# Shaping a minibinder for phosphoribosylanthranilate isomerase

Target, a bacterial phosphoribosylanthranilate isomerase: MFEAFLEIAEQLNKLGITPLLMGSVGLERRTGRDWQARDLDIHVPSDPRGWEAPDDERIYQADALISMMNQLGYVLVDRHEHEFHKDGLSIEFGGLHSLPEFAGVELEDLEELETAGVRYYLPTLEQYLKIYQASSKDSYRAENNNQKDFAKIAYLKEVLK

Starting binder, 81 residues: MGFSEEQRELLREVEELIEEMEGGTELDRELAEELREDAEEVIDLYESGRIDDEQFERRIRSAIRYHRRYYEAYRKVREQQ

Folding the sequences together gives this model.
């Protein structure tokens, strides 16, 4: 999955975008542990309103992004989630600029990395904990019992203690 | 002013989970305090008439489930060390 991310991120760099890799794939990169990643969670420039923004305004340059993903062989399967599929791989694009309000993670504090000439952001362990805790509380307040980040949060709290 | 038998059983389960977590590590005790605060808020809303029986029971069950999942996750991480 990380190689697929680099392929996508390289094309995003050509659009002037440095994406943030989140989710289990990014956590595996930071921890060296298997978190059973099943999809890619990529955050790109977005309306700071996040979920409150209309679907067609939430992701900046959405038409260029969709065209780019189609050229890579991905098919848009969910416009609301900005979700793409190719050969059983699922890619979701989230809103980078919603992160400060959602999780208290400032964009200028994101660490930029470079792999094989491809630039991307990756959260630190401390930032991952903030992000997972915000998501966990948000799901809990919505009375959603489908939370899956308990093990990740427990691990992060133990290693960052 | 009164709780049903089902509601009393739920609140008893909250107290049992809090007591169990208070006997654990610092992380477990923090989790116990969070559950206590959440349960107290739900009780206050119910006793003031702001939520009904179904909302009370649903929210207490959700609080128990949420905090028990963290408690179990903390224990698993410790057992792996």
């Amino acid at each position: 999955m990380f190689e697929a991310f680099l392929e996508i991120a390289e094309q995003l760099n050509k659009l002037g975008i440095t994406p943030l890799l989140m989710g289990s794939v990014g956590l595996e990169r930071r921890t060296g542990r298997d978190w059973q990643a099943r999809d890619l969670d990529i955050h790109v420039p977005s309306d700071p309103r996040g979920w409150e923004a209309p679907d067609d305004e939430r992701i900046y340059q959405a038409d260029a992004l969709i065209s780019m993903m189609n050229q890579l062989g991905y098919v848009l399967v969910d416009r609301h989630e900005h979700e793409f599929h190719k050969d059983g791989l699922s890619i979701e694009f989230g809103g980078l600029h919603s992160l400060p309000e959602f999780a208290g993670v400032e964009l200028e504090d994101l660490e930029e990395l470079e792999t094989a000439g491809v630039r991307y952001y990756l959260p630190t362990l401390e930032q991952y904990l903030k992000i997972y805790q915000a998501s966990s509380k948000d799901s809990y307040r919505a009375e959603n019992n489908n939370q899956k980040d308990f093990a990740k949060i427990a691990y992060l709290k133990e290693v960052l203690k | 002013m009164g709780f049903s038998e089902e509601q009393r059983e739920l609140l008893r389960e909250v107290e049992e989970l809090i007591e169990e977590m208070e006997g654990g590590t610092e992380l477990d005790r923090e989790l116990a305090e969070e559950l206590r605060e959440d349960a107290e808020e739900v009780i206050d809303l119910y006793e003031s008439g702001r939520i009904d029986d179904e909302q009370f029971e649903r929210r207490i069950r959700s609080a128990i489930r949420y905090h028990r999942r963290y408690y179990e996750a903390y224990r698993k991480v410790r057992e792996q060390q």

The site on the target comprises helical residues from Ser136 to Tyr140 and Phe150 to Glu158, along with loop residues Glu143, Asn145, Gln147 and Lys161. The binder meets it with helices 2 and 3.

All structures here are computer models, so every effect on binding is a prediction rather than a measurement. Changes always name binder residues, and each mutant is compared with the parent, the best design so far.

## 1. Arg65Leu + Tyr70Met

On helix 3, Arg65 grazes the target's Asn145, while Tyr70 hydrogen-bonds to its Ser136 and packs against its Phe150 and Ile153. Which binds more strongly, mutant or parent?

Prediction: The mutant appears stronger and becomes the parent. Leu65 rests on Asn145, and Met70 trades the hydrogen bond for contact with the target's Ala154. Flexible methionine may suit this nonpolar patch, though either change could explain the gain.

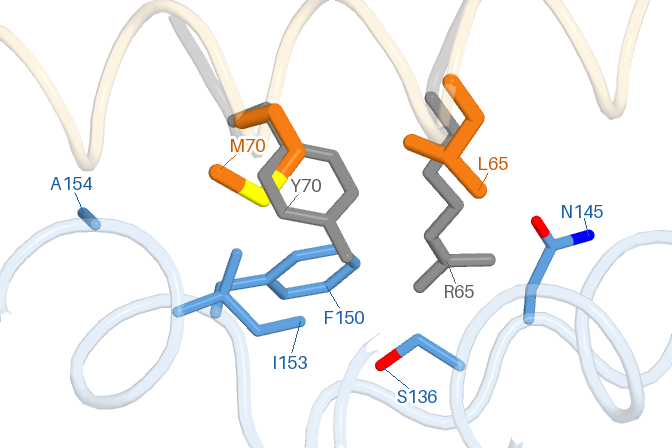
Arg65Leu + Tyr70Met near the target's Asn145, Phe150 and Ile153, with old side chains gray, new ones orange and target residues blue. These views use one predicted model apiece and draw its polar contacts as dashes; the text counts only contacts that most of the models share.

## 2. Arg59Phe + Tyr66Phe

Arg59, on helix 3, brushes the target's Glu143, and Tyr66 lies against its Ser136, Tyr140 and Phe150. Would this mutant outcompete the parent?

Prediction: No, it would plausibly lose. Phe59 meets the target's Arg141 and Phe66 keeps the tyrosine's partners, but binder residues 63, 65 and 67 lose contacts. Removing either the charge or the hydroxyl may shift the helix.

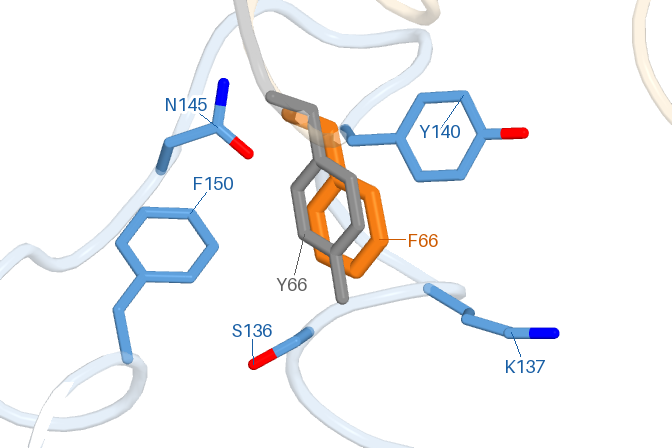
Tyr66Phe beside the target's Ser136, Tyr140 and Phe150.

## 3. Arg58Lys + Tyr66Leu

Arg58, on helix 3, forms a salt bridge with the target's Glu143, and Tyr66 spans its Ser136, Tyr140 and Phe150. Would these changes make the complex more or less stable?

Prediction: Much less stable. Lys58 finds no steady partner, and Leu66 touches only Phe150. Both replacements probably lack the reach of the originals.

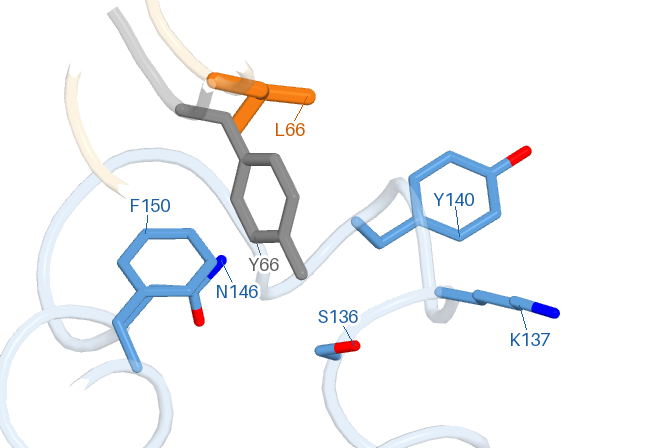
Tyr66Leu among the target's Ser136, Tyr140 and Phe150.

## 4. His67Arg + Gln81Glu

His67, on helix 3, leans on the target's Tyr140, and the terminal Gln81 hydrogen-bonds to its Glu158. How does the mutant rank against the parent?

Prediction: The parent binds far more strongly. Arg67 makes no lasting contact, and Glu81 brings negative charge close to Glu158. Lost packing and repulsion may both contribute.

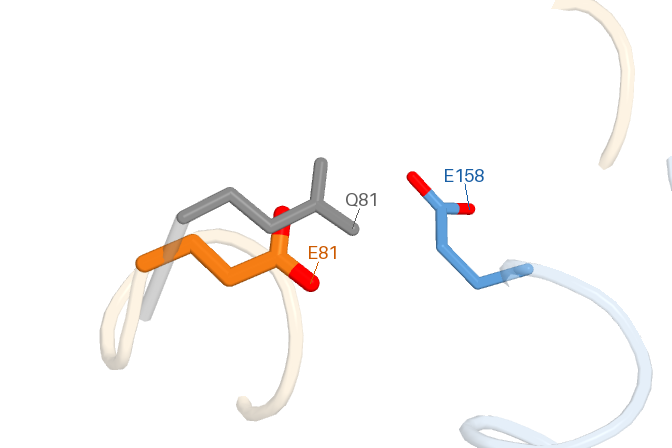
Gln81Glu next to the target's Glu158.

## 5. Tyr74Lys

Tyr74, on helix 3, covers the target's Ala154 and Lys157. Could this mutant beat the parent to the target?

Prediction: No, it would likely lose badly. The model cannot place the binder with confidence, so there are no new contacts to interpret. A positive charge beside Lys157, replacing nonpolar packing, is a plausible cause.

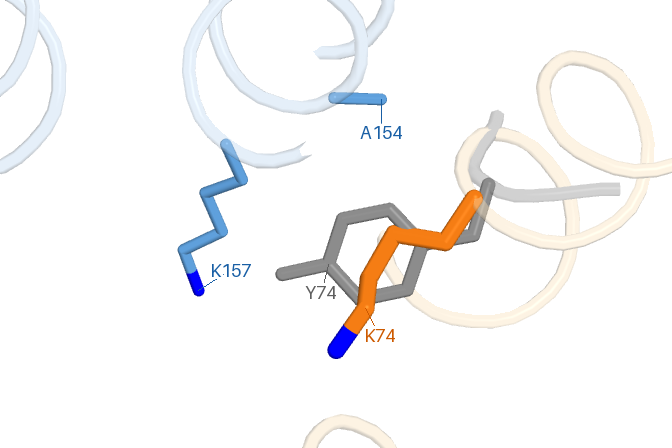
Tyr74Lys with the target's Ala154 and Lys157.

## 6. Ala63Ile + Tyr66Met

Ala63, on helix 3, sits against the target's Tyr140, which Tyr66 also touches along with Ser136 and Phe150. Would the complex gain or lose stability?

Prediction: It loses a great deal. Ile63 has no steady contact, Met66 keeps only Phe150, and the binder's Arg58 loses its salt bridge. Branched isoleucine may fit poorly, and methionine may cover less than a ring.

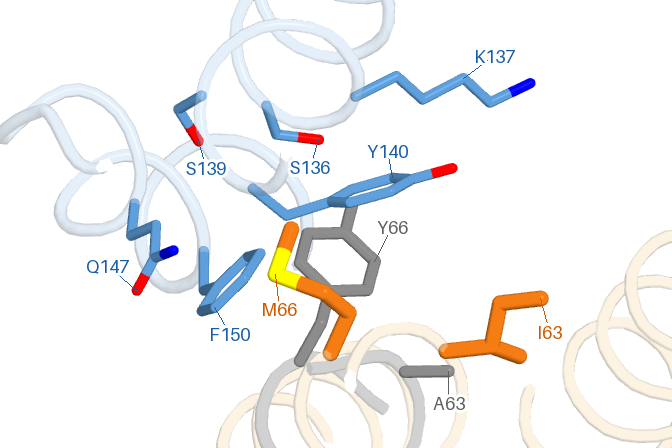
Ala63Ile + Tyr66Met around the target's Ser136, Tyr140 and Phe150.

## 7. Glu34Asp + Val77Leu

Glu34, on helix 2, has no steady partner, while Val77, on helix 3, contacts the target's Ala154, Tyr155 and Glu158. Which design binds more strongly?

Prediction: Neither; they look equivalent, so the parent stays. Asp34 just reaches the target's Lys137, and Leu77 keeps valine's partners, suggesting room for either side chain. A few contacts lapse elsewhere without evident cost.

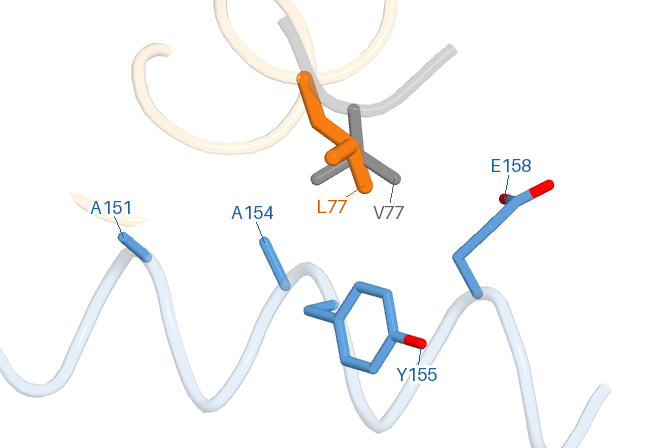
Val77Leu against the target's Ala154, Tyr155 and Glu158.

## 8. Arg69Gln + Tyr74Leu

Arg69, on helix 3, lies along the target's Gln147 and Phe150, and Tyr74 along its Ala154 and Lys157. Would the mutant outcompete the parent?

Prediction: Yes, plausibly, and it becomes the parent. Gln69 retains Phe150, and Leu74 retains both partners. The binder's Glu34 gains a salt bridge to the target's Lys137, and Tyr66 hydrogen-bonds to its Ser136. Smaller side chains may let the helices settle, but neither change can be credited alone.

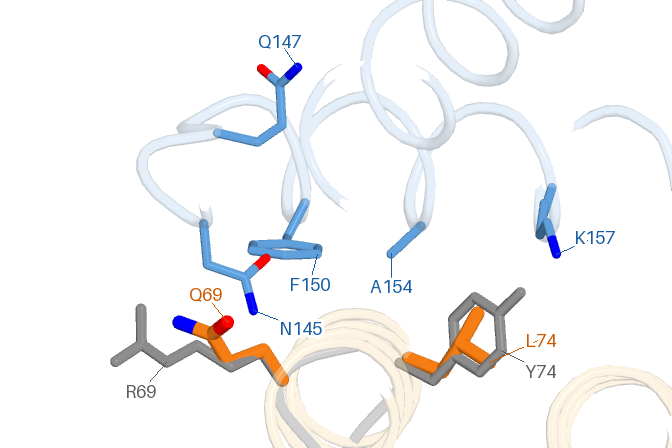
Arg69Gln + Tyr74Leu near the target's Gln147, Phe150, Ala154 and Lys157.

## 9. Leu27Glu + Gln81Leu

Leu27, on helix 2, rests on the target's Lys157 and Glu158, and Gln81 now only skims Glu158. What would these changes do to the complex's stability?

Prediction: They lower it. Glu27 leaves both partners for the target's Lys161, without a salt bridge, while Leu81 packs against Glu158. Leucine at 27 may be better suited to the hydrocarbon stems of those charged side chains.

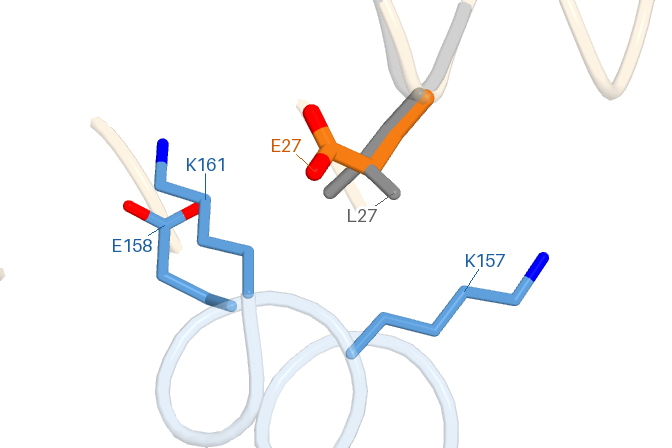
Leu27Glu by the target's Lys157, Glu158 and Lys161.

## 10. Asp38Glu + Ala73Val

Asp38, on helix 2, hydrogen-bonds to the target's Tyr140, and Ala73, on helix 3, touches its Phe150. Does mutant or parent hold the target more tightly?

Prediction: The parent, by a wide margin. Val73 stays on Phe150, but Glu38 exchanges Tyr140 for a salt bridge with the target's Arg141, and bridges to its Lys137 and Glu143 disappear. The longer acid may pull this polar network out of register.

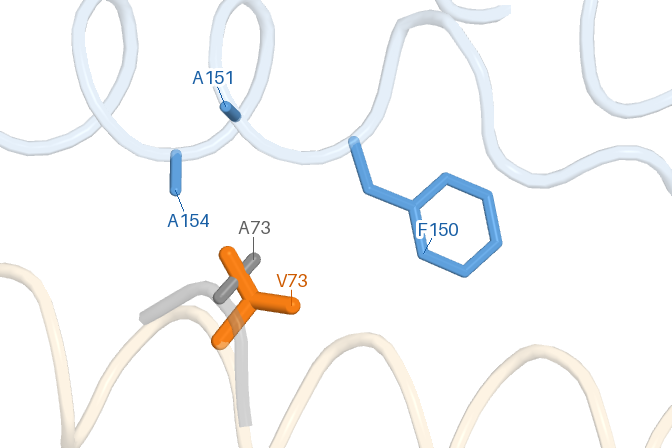
Ala73Val facing the target's Phe150 and Ala154.

## 11. Leu27Trp + Ala63Leu

Leu27 contacts the target's Lys157 and Glu158, and Ala63 its Tyr140. Would the mutant win a competition with the parent?

Prediction: No, it would probably fall far behind. Trp27 lies on Lys157 and Lys161. Leu63 still touches Tyr140, but the binder's Arg59, Ser62 and His67 each lose an interaction, suggesting that bulk at 63 displaces its neighbors.

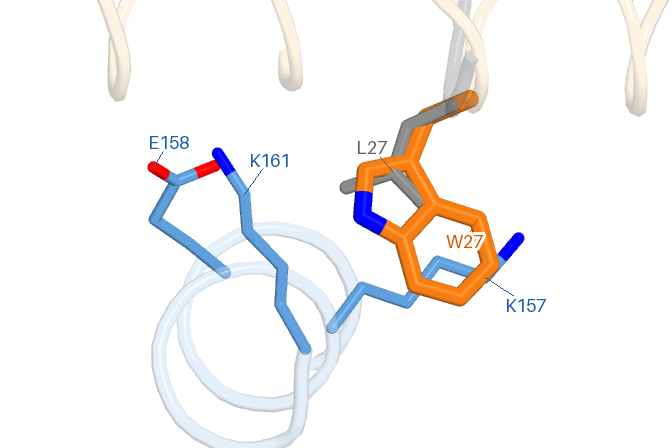
Leu27Trp alongside the target's Lys157, Glu158 and Lys161.

## 12. Leu27Trp + Gln81Asn

Leu27 packs against the target's Lys157 and Glu158, while Gln81 grazes Glu158. Would the complex be more or less stable?

Prediction: Less stable. Trp27 rests on Lys157 and hydrogen-bonds to its backbone but gives up Glu158, which Asn81 scarcely touches. Tryptophan may be too large here, and the milder loss hints that Leu63 added to mutant 11's penalty.

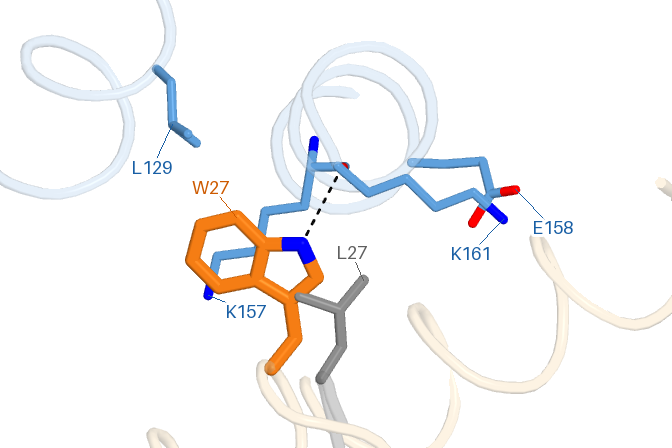
Leu27Trp near the target's Leu129, Lys157, Glu158 and Lys161.

## 13. Leu65Tyr + Gln69Ile

Leu65 sits on the target's Asn145, and Gln69 on its Phe150. Which design is the stronger binder?

Prediction: The parent, by far. Tyr65 hydrogen-bonds to the target's Gln147 and Ile69 keeps Phe150, but the binder's Tyr66 loses its hydrogen bond and Ala73 its packing. Bulkier side chains may wedge the helix away from the loop.

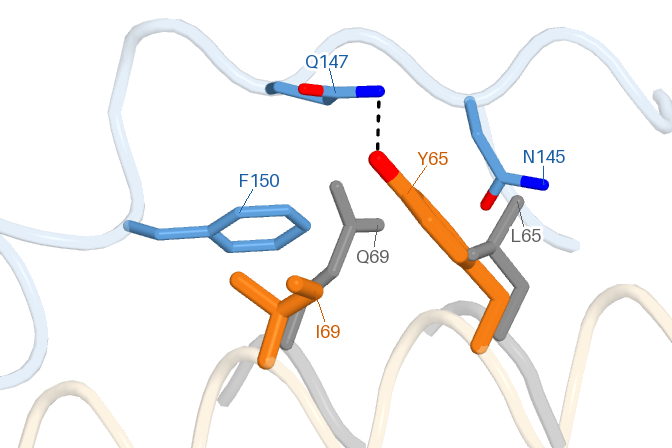
Leu65Tyr + Gln69Ile beside the target's Asn145, Gln147 and Phe150.

## 14. Gln69Gly

Gln69 packs against the target's Phe150. Would this mutant outcompete the parent?

Prediction: Yes, it plausibly would, and it becomes the parent. Gly69 makes only glancing contact, but the backbone of the binder's Leu65 now hydrogen-bonds to the target's Gln147. Glycine usually destabilizes helices, yet here it may give the target's loop room to approach.

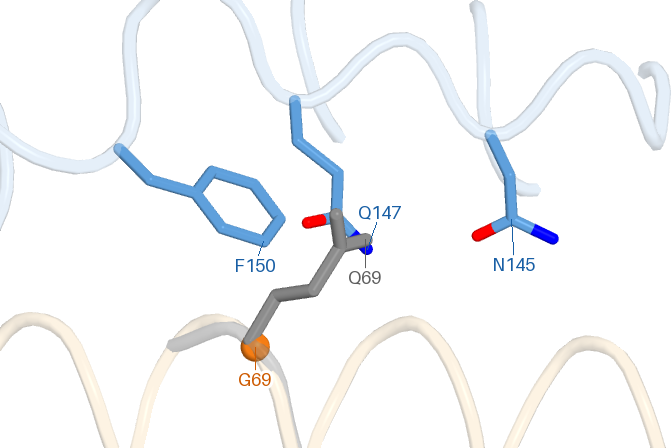
Gln69Gly with the target's Asn145, Gln147 and Phe150.

## 15. Glu34Asp

Glu34 forms a salt bridge with the target's Lys137. Would this change raise or lower the complex's stability?

Prediction: It is about equally stable, and the parent stays. Asp34 keeps the bridge, and the binder's Asp38 also pairs with Lys137. The flexible lysine can probably reach either acid at 34.

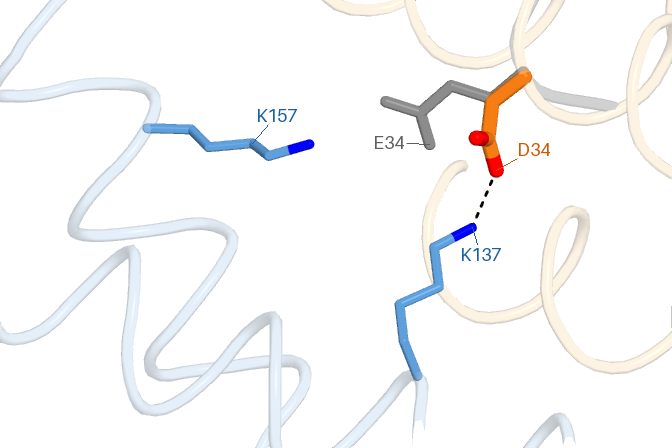
Glu34Asp near the target's Lys137 and Lys157.

## 16. Ala73Val

Ala73 touches the target's Phe150. Which binds more strongly, mutant or parent?

Prediction: Neither; they look evenly matched, so the parent stays. Val73 keeps that contact while others rearrange. This tolerance, though seen in a later parent, points to Asp38Glu as the likelier cause of mutant 10's loss.

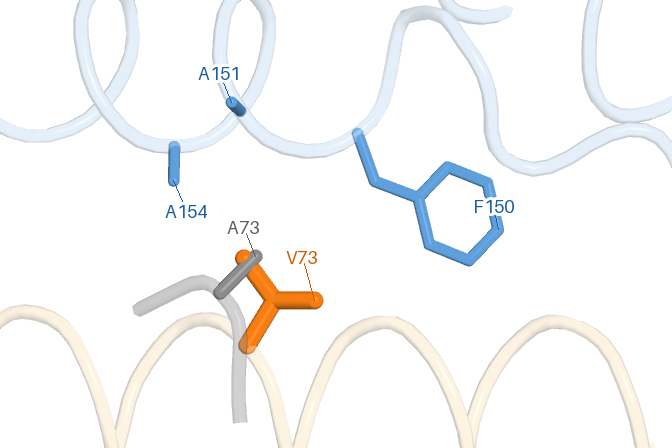
Ala73Val against the target's Phe150 and Ala154.

## The resulting design

Mutant 14 is the best overall: MGFSEEQRELLREVEELIEEMEGGTELDRELAEELREDAEEVIDLYESGRIDDEQFERRIRSAILYHRGMYEALRKVREQQ

It carries Arg65Leu + Arg69Gly + Tyr70Met + Tyr74Leu. Its interface is modelled with confidence, and it is predicted to bind far better than the starting design.

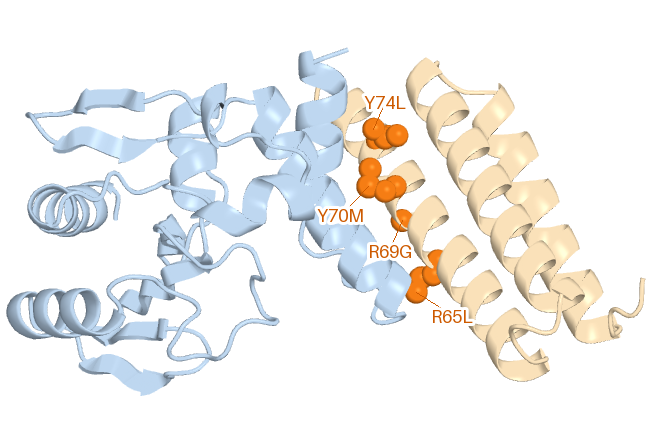
The final complex, with the target pale blue, the binder pale orange and side chains that differ from the start as orange spheres.

## What does this target want from a binder?

The predictions favor a largely nonpolar face on helix 3. The binder's Tyr66 spans the target's Tyr140 and Phe150, and its Met70, Leu74 and Val77 cover the stretch from Phe150 to Glu158. Leucine suits positions 27 and 65. Small residues appear best at 63 and 69, with glycine at 69 the only gain traced to a single change.

Around this face, the models favor Arg58 and Arg59 opposite the target's Glu143, Asp38 and His67 against its Tyr140, and either acid at 34 for its Lys137. Valine at 73 and leucine at 77 appear tolerated.

They disfavor lysine at 74 and, less certainly because the changes came in pairs, replacing Tyr66, lengthening Asp38, adding bulk at 27, 63, 65 or 69, and placing an acid at 27 or 81, near the target's Glu158.